Mutational analysis of a minibinder against a DUF2288 protein

The target is a DUF2288 domain-containing protein from Pseudomonadota.

Target sequence: MADSPEQLRARLEAETGPISWSELERHFARGVVIHVARELDLVEVAARMVEDDKDTMTSWLDTGQVNPATDEQARDWQDRSARFRAVVAAPWVVVQEQ

Starting minibinder sequence: SVLFILYKMMVSSFARRFTRAVERGDDDVVDVIEDFEEGVEFFKRALIARGDDDREAIRELDRLVTELIRLKRDYARSR

Structure prediction before any mutation:
């Protein structure tokens, strides 16, 4: 019924794709955008979210490596017309700047 | 749950965003509220699908929806 860890990661990897800020903006306005720092693996973060790994997520949130997108970030992204890799971990849109 | 942790952070961010929009008199204030209401409904559906262990989170979402309805009403009166 549920995916194995390997199957989940493969599915998330296959569903990862590019998104521009202009496309991401509507999701940011809904409050569902999660930013991932460059040093982390986007697919691994999404997998931890799907698997409800509170300890790992709390650690990343505490260091700022993962954060719910802020207004300040959104303004910077708009100013630079930023582009991202994105994957959905419903209801979240999880993004990492390219 | 990870969903609940992230959701609480997002609520705080929304509160700041809303306050700033009202203070500026931005034309978008109603759109900001409506977009966030839509996000809350997605969260609520996700929590319900996960089962009973998230009853506290559902209660918190119900309180937030009530507050959003009040904020929309108060904003409408001030216009």
């Amino acid at each position: 019924m549920a995916d194995s860890p390997e199957q989940l990661r493969a599915r998330l990897e296959a569903e990862t794709g590019p998104i521009s800020w202009s496309e991401l903006e509507r999701h940011f306005a809904r409050g569902v955008v999660i930013h991932v720092a460059r040093e982390l693996d986007l697919v691994e973060v999404a997998a931890r979210m799907v698997e409800d790994d509170k300890d790992t997520m709390t650690s990343w949130l505490d260091t700022g490596q993962v954060n719910p997108a802020t207004d300040e970030q959104a303004r910077d992204w708009q100013d630079r017309s930023a582009r991202f890799r994105a994957v959905v971990a419903a209801p979240w849109v999880v993004v990492q700047e390219q | 749950s990870v969903l609940f942790i992230l959701y609480k952070m997002m609520v705080s961010s929304f509160a700041r965003r809303f306050t700033r929009a009202v203070e500026r008199g931005d034309d978008d204030v109603v759109d900001v509220i409506e977009d966030f209401e839509e996000g809350v409904e997605f969260f609520k559906r996700a929590l319900i699908a996960r089962g009973d262990d998230d009853r506290e989170a559902i209660r918190e979402l119900d309180r937030l929806v009530t507050e959003l309805i009040r904020l929309k009403r108060d904003y409408a009166r001030s216009r």

All structures and binding effects described here are computed predictions, and none has been measured.

1. The binder mutation R63E gives a predicted gain over the starting design. Position 63 lies in helix 3, where neither arginine nor glutamate keeps a lasting contact with the target. Elsewhere, binder F42 comes to rest against target R30. The charge reversal may act indirectly, since local contacts do not explain the gain. This variant becomes the incumbent, the best design so far, on which further mutations are made.

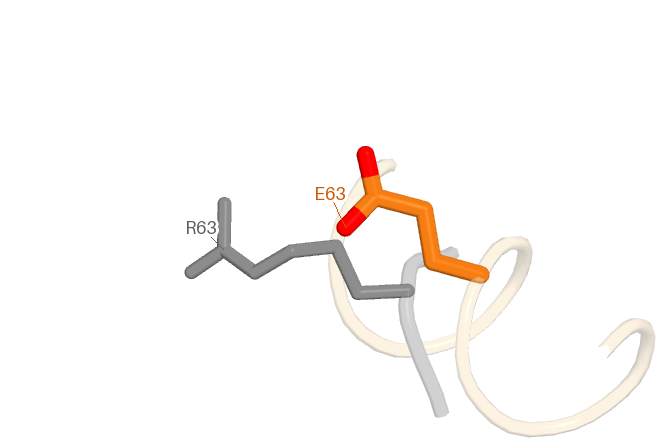
R63E is shown with the old side chain in gray and the new one in orange, with no target residue (blue in the close-ups) near enough to draw. Throughout, dashed lines are the polar contacts of just the one model drawn; a bond that most other predictions lack is treated as absent in the text.

2. I5Q in helix 1 and D35A in helix 2 are together predicted to be harmful. Binder I5 lies against target K54, whereas glutamine only grazes target T58 and L61, and binder V2 loses contact with target M49 and D53. Position 35 meets target A29 with either side chain. The contacts suggest a loosened start of helix 1, although neither mutation is isolated. The incumbent is unchanged.

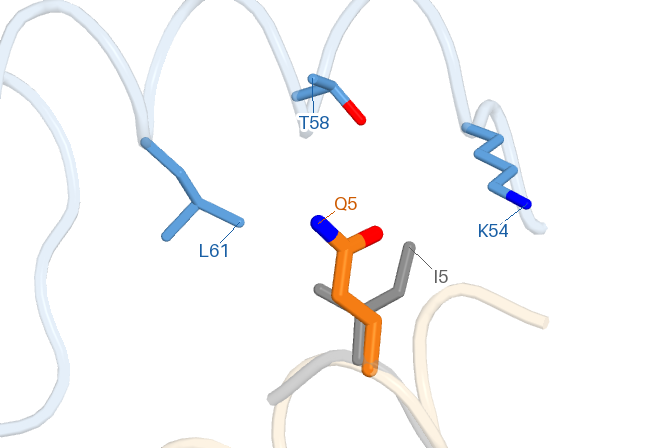
I5Q is shown with target K54, T58 and L61.

3. Pairing D35A with F43V, both in helix 2, produces a large predicted gain. Binder A35 keeps the contact with target A29, and V43 reaches target P91 and W92 where phenylalanine met only W92. Binder M10 meanwhile loses target V32 and P68. Compact nonpolar side chains may seat helix 2 better, but the credit cannot be divided between them. Both mutations join R63E in the incumbent.

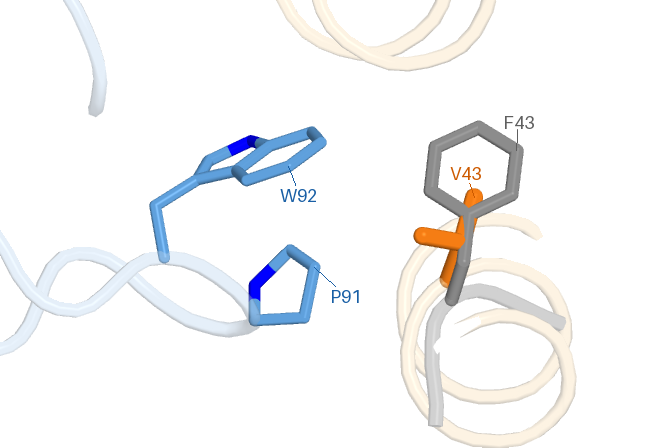
F43V is shown beside target P91 and W92.

4. A large predicted loss follows from G39D with A46L, both in helix 2. In the incumbent, G39 sits just within reach of target R30 and V32, and A46 rests on target P91. The variant cannot be placed reliably on the target, so its contacts are unknown. Either enlarged side chain could crowd a closely fitting surface, and neither is kept.

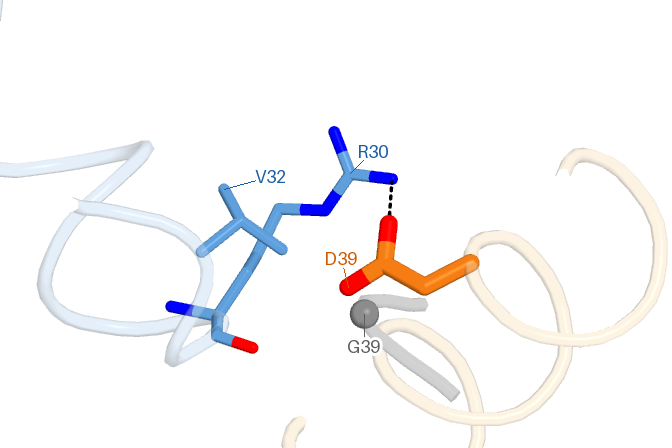
G39D is shown near target R30 and V32.

5. R17E in helix 1, combined with E38M in helix 2, is predicted to be very harmful. Binder R17 forms a salt bridge with target D71, lies against target F28 and hydrogen-bonds to the backbone of F28 and A29. Binder E38 pairs with target R30. The variant has no dependable bound model, plausibly because it removes both charge pairings and brings an acid toward target D71. The incumbent stands.

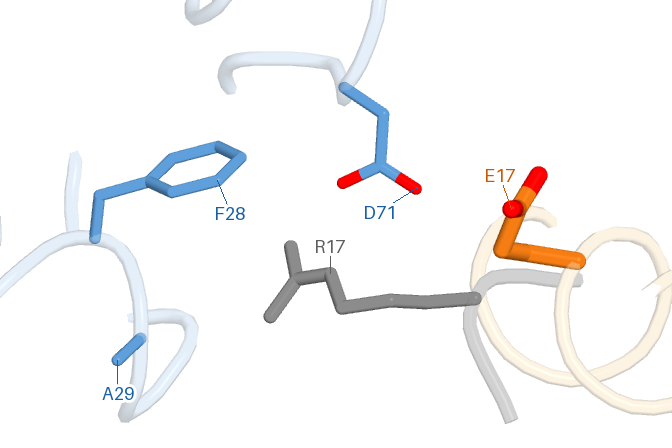
R17E is shown with target F28, A29 and D71.

6. The variant carrying S1P in the N-terminal loop and L6M in helix 1 shows a predicted loss and is dropped. Proline, like serine, only brushes target D52 and K54. Methionine occupies the same hydrophobic patch as leucine, formed by target I34, L61 and W92. These unchanged contacts do not account for the result.

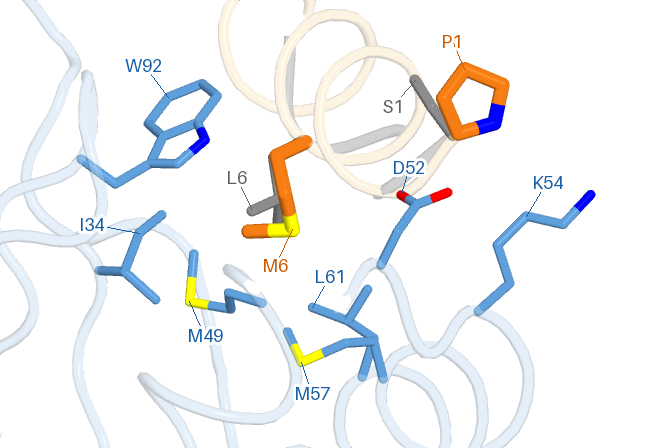
L6M and S1P are shown with target residues including I34, D52, K54, L61 and W92.

7. R17D in helix 1 and F36V in helix 2 bring a large predicted loss. No trustworthy placement of the binder emerges. Aspartate cannot replace arginine as a partner for target D71 or as a hydrogen-bond donor to the target backbone, which would fit the result of variant 5. Binder F36 has only marginal contact with target A29 and R30, though shrinking it could disturb the binder's own core. Both mutations are discarded.

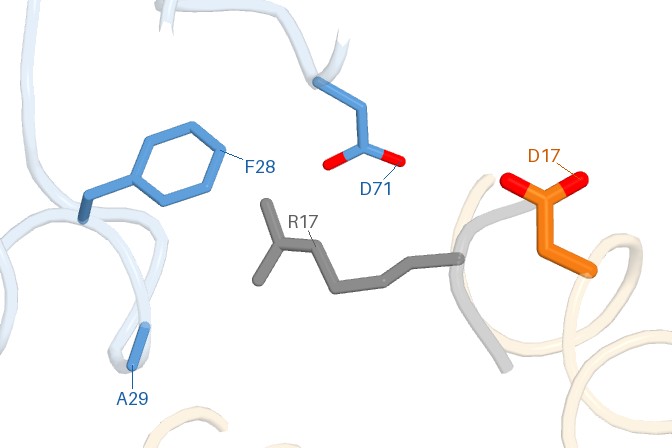
R17D, laid onto the earlier design's pose, is shown with target F28, A29 and D71.

8. On its own, E38F in helix 2 is predicted to be harmful. Phenylalanine still lies against target R30 but cannot form the salt bridge, and binder V43 loses target P91. This suggests that the target arginine is better served by an opposite charge than by nonpolar contact alone. The incumbent retains E38.

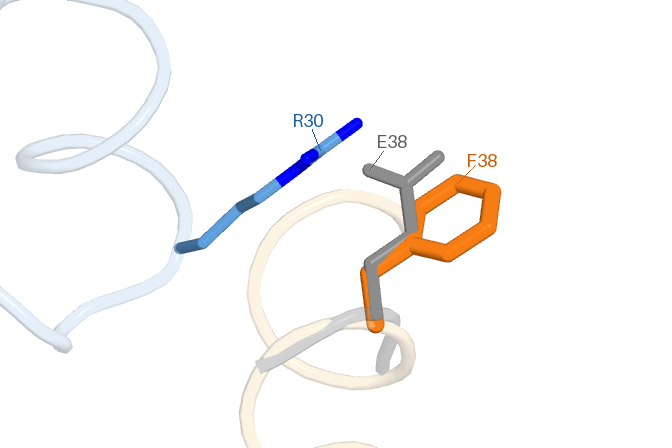
E38F is shown next to target R30.

9. The single mutation Y7W in helix 1 causes a large predicted loss. Both aromatic residues make only glancing contact with target W92, but in the variant binder V43 parts from target P91 and W92. The larger ring may displace helix 2 from this patch while adding no useful contact itself. Y7 stays.

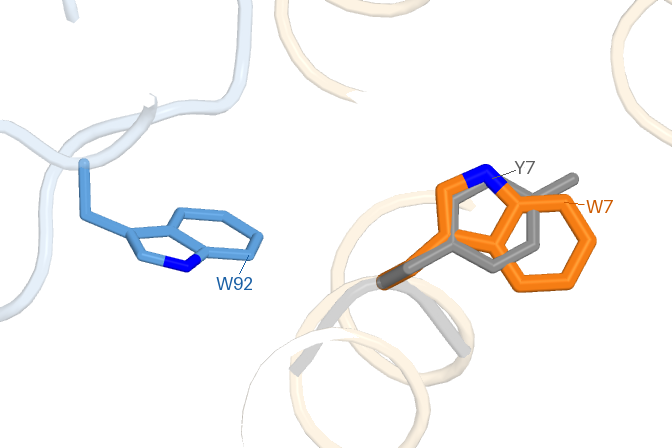
Y7W is shown with target W92.

10. L3P, near the start of helix 1, is predicted to be strongly harmful. Leucine fits against target P91 and W92, whereas proline only skims target D52 and W92. Binder V2 also loses target D53. New contacts from binder Y7 to target W92, and from binder M10 to target V32 and P68, do not compensate. Proline probably costs both hydrophobic coverage and local backbone fit, and L3 is retained.

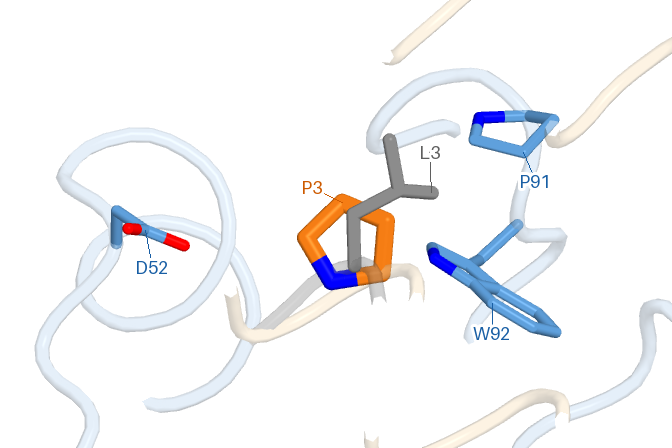
L3P is shown with target D52, P91 and W92.

11. Introducing L3M and I5E into helix 1 yields a predicted loss. Methionine preserves the contacts with target P91 and W92, but glutamate scarcely reaches target K54 and forms no salt bridge despite its opposite charge. Isoleucine may suit this site because lysine also offers a long hydrocarbon stem, although a cost from L3M cannot be excluded. The incumbent remains.

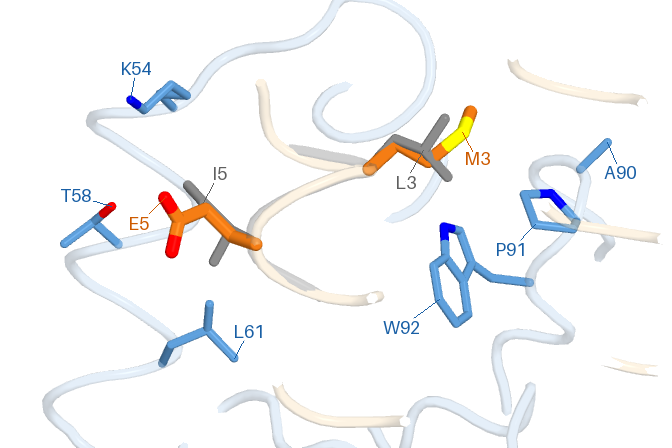
L3M and I5E are shown with target K54, T58, L61, A90, P91 and W92.

12. S1D in the N-terminal loop and R24E in helix 1 are together predicted to be helpful. Serine lightly touches target D52 and K54, while aspartate sits near the like charge of D52, which is normally unfavorable. Position 24 has no persistent target contact before or after. Elsewhere, binder E38 adds a salt bridge to target R26, and binder V43 loses target W92. The new bridge or the more negative overall charge may contribute, but contacts at the mutated sites offer no explanation. Both mutations enter the incumbent.

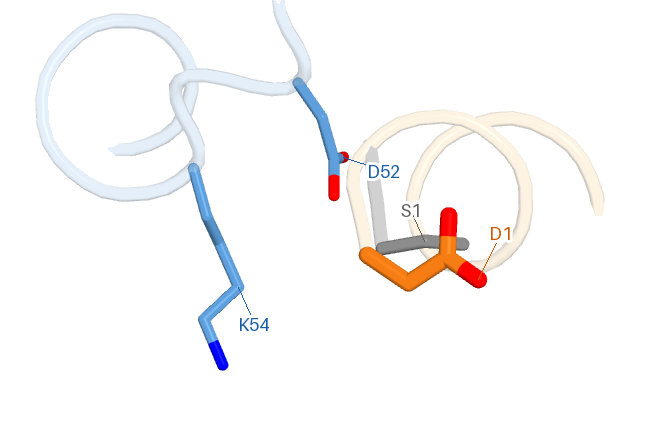
S1D is shown near target D52 and K54.

13. For L3V in helix 1 with G39E in helix 2, the result is a large predicted loss. The modelled complex is too uncertain to assign contacts. Valine shortens the side chain that covers target P91 and W92, and glutamate adds bulk and charge beside target R30 and V32. As in variant 4, position 39 may lack room for an acid, but a second mutation again clouds the cause. Neither is carried forward.

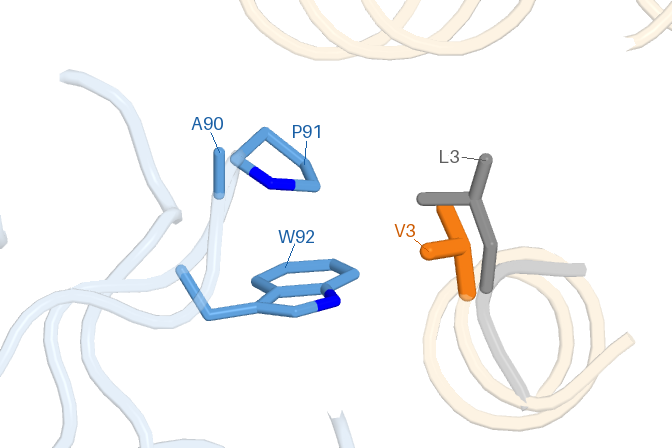
L3V is shown with target A90, P91 and W92.

14. The reversion D1S, together with I5Q, is predicted to be harmful. Serine removes the like-charge approach to target D52. Glutamine leaves target K54 to hydrogen-bond with target T58 and lean on L61. Binder R17 gains contacts with target F28 and D71, and binder V43 regains target W92, but the bridge from binder E38 to target R26 disappears. The added contacts apparently do not repay those lost, and the incumbent holds.

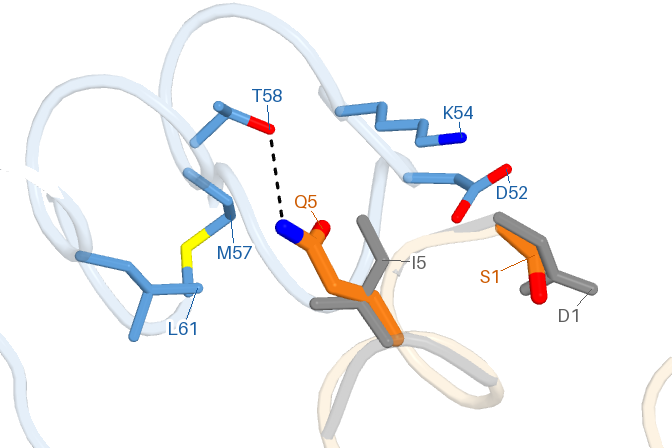
I5Q and D1S are shown with target D52, K54, M57, T58 and L61.

15. Combining L3M with I5Q leads to a large predicted loss. Methionine again covers target P91 and W92, and glutamine again trades target K54 for L61 and a hydrogen bond to T58. Binder V43 recovers target W92, while binder V2 loses target M49. An exposed hydrogen bond competes with water and may be a poor substitute for nonpolar contact, though the size of the loss is not evident from these changes. The variant is set aside.

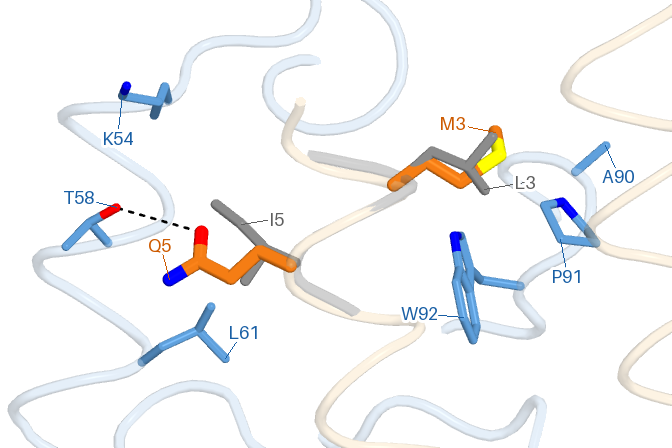
L3M and I5Q are shown with target K54, T58, L61, A90, P91 and W92.

16. I5Q with F42Y in helix 2 is predicted to be highly harmful. Tyrosine keeps the contact with target R30 and adds P91, and binder R20 reaches target R75. Glutamine, however, gives up target K54 for faint contact with T58 and L61. Binder V2 loses target M49, and binder E38 loses its bridge to target R26. The pattern resembles earlier I5Q variants, so the effect of F42Y itself is unresolved. The incumbent is kept.

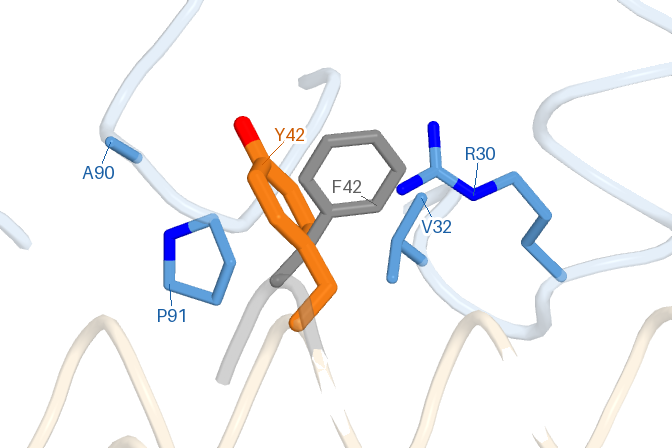
F42Y is shown with target R30, V32, A90 and P91.

17. With A46V in helix 2 as its partner, I5Q gives a large predicted loss. Valine rests on target P91 as alanine does, and position 5 shifts from target K54 to L61. Binder Y7 gains target W92 and binder M10 gains target V32 and P68, but binder V2 loses target M49 and binder E38 loses its bridges to target R26 and R30. This suggests a shift of the binder at the expense of its charge pairing. Neither mutation is adopted.

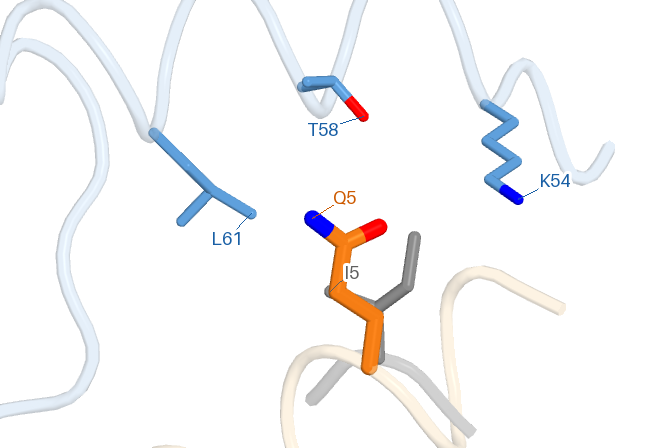
I5Q is shown alongside target K54, T58 and L61.

The best design overall is variant 12, which carries S1D, R24E, D35A, F43V and R63E. It shows a large predicted gain over the starting design, and its interface is modelled with confidence.

Final sequence: DVLFILYKMMVSSFARRFTRAVEEGDDDVVDVIEAFEEGVEFVKRALIARGDDDREAIRELDELVTELIRLKRDYARSR

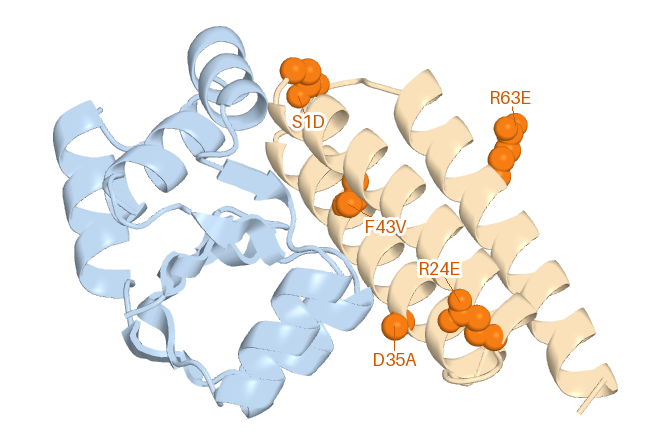
The final complex is shown with the target in pale blue, the binder in pale orange and the side chains that differ from the start as orange spheres.

Against this target, the predictions favor a hydrophobic face on helix 1. Binder V2 sits among target M49, D52, D53, K54 and M57 and makes a backbone hydrogen bond to D52. Binder L3, L6 and M10 surround target W92, while binder M9 covers target L61 and P68. Leucine is preferred at position 3 and tyrosine over tryptophan at position 7. Isoleucine appears to suit position 5, against target K54: every variant with glutamine or glutamate there fares worse, although each carries a second mutation.

On helix 2, the predictions favor small nonpolar residues, with A35 against target A29, G39 left small, and V43 and A46 against target P91. The larger F42 lies against target R30. Complementary charges complete the interface, with binder R17 and R20 facing target D71 and binder E38 pairing with target R26 and R30. Acids at binder positions 1, 24 and 63 accompany predicted gains for reasons that remain unclear.

The clearest substitutions to avoid, each predicted to be harmful alone, are proline at position 3, tryptophan at 7 and phenylalanine at 38. Paired mutations also argue against acids at positions 17 and 39 and polar residues at 5. Overall, the predictions favor preserving the close nonpolar fit and the salt bridges over adding contacts that disturb them.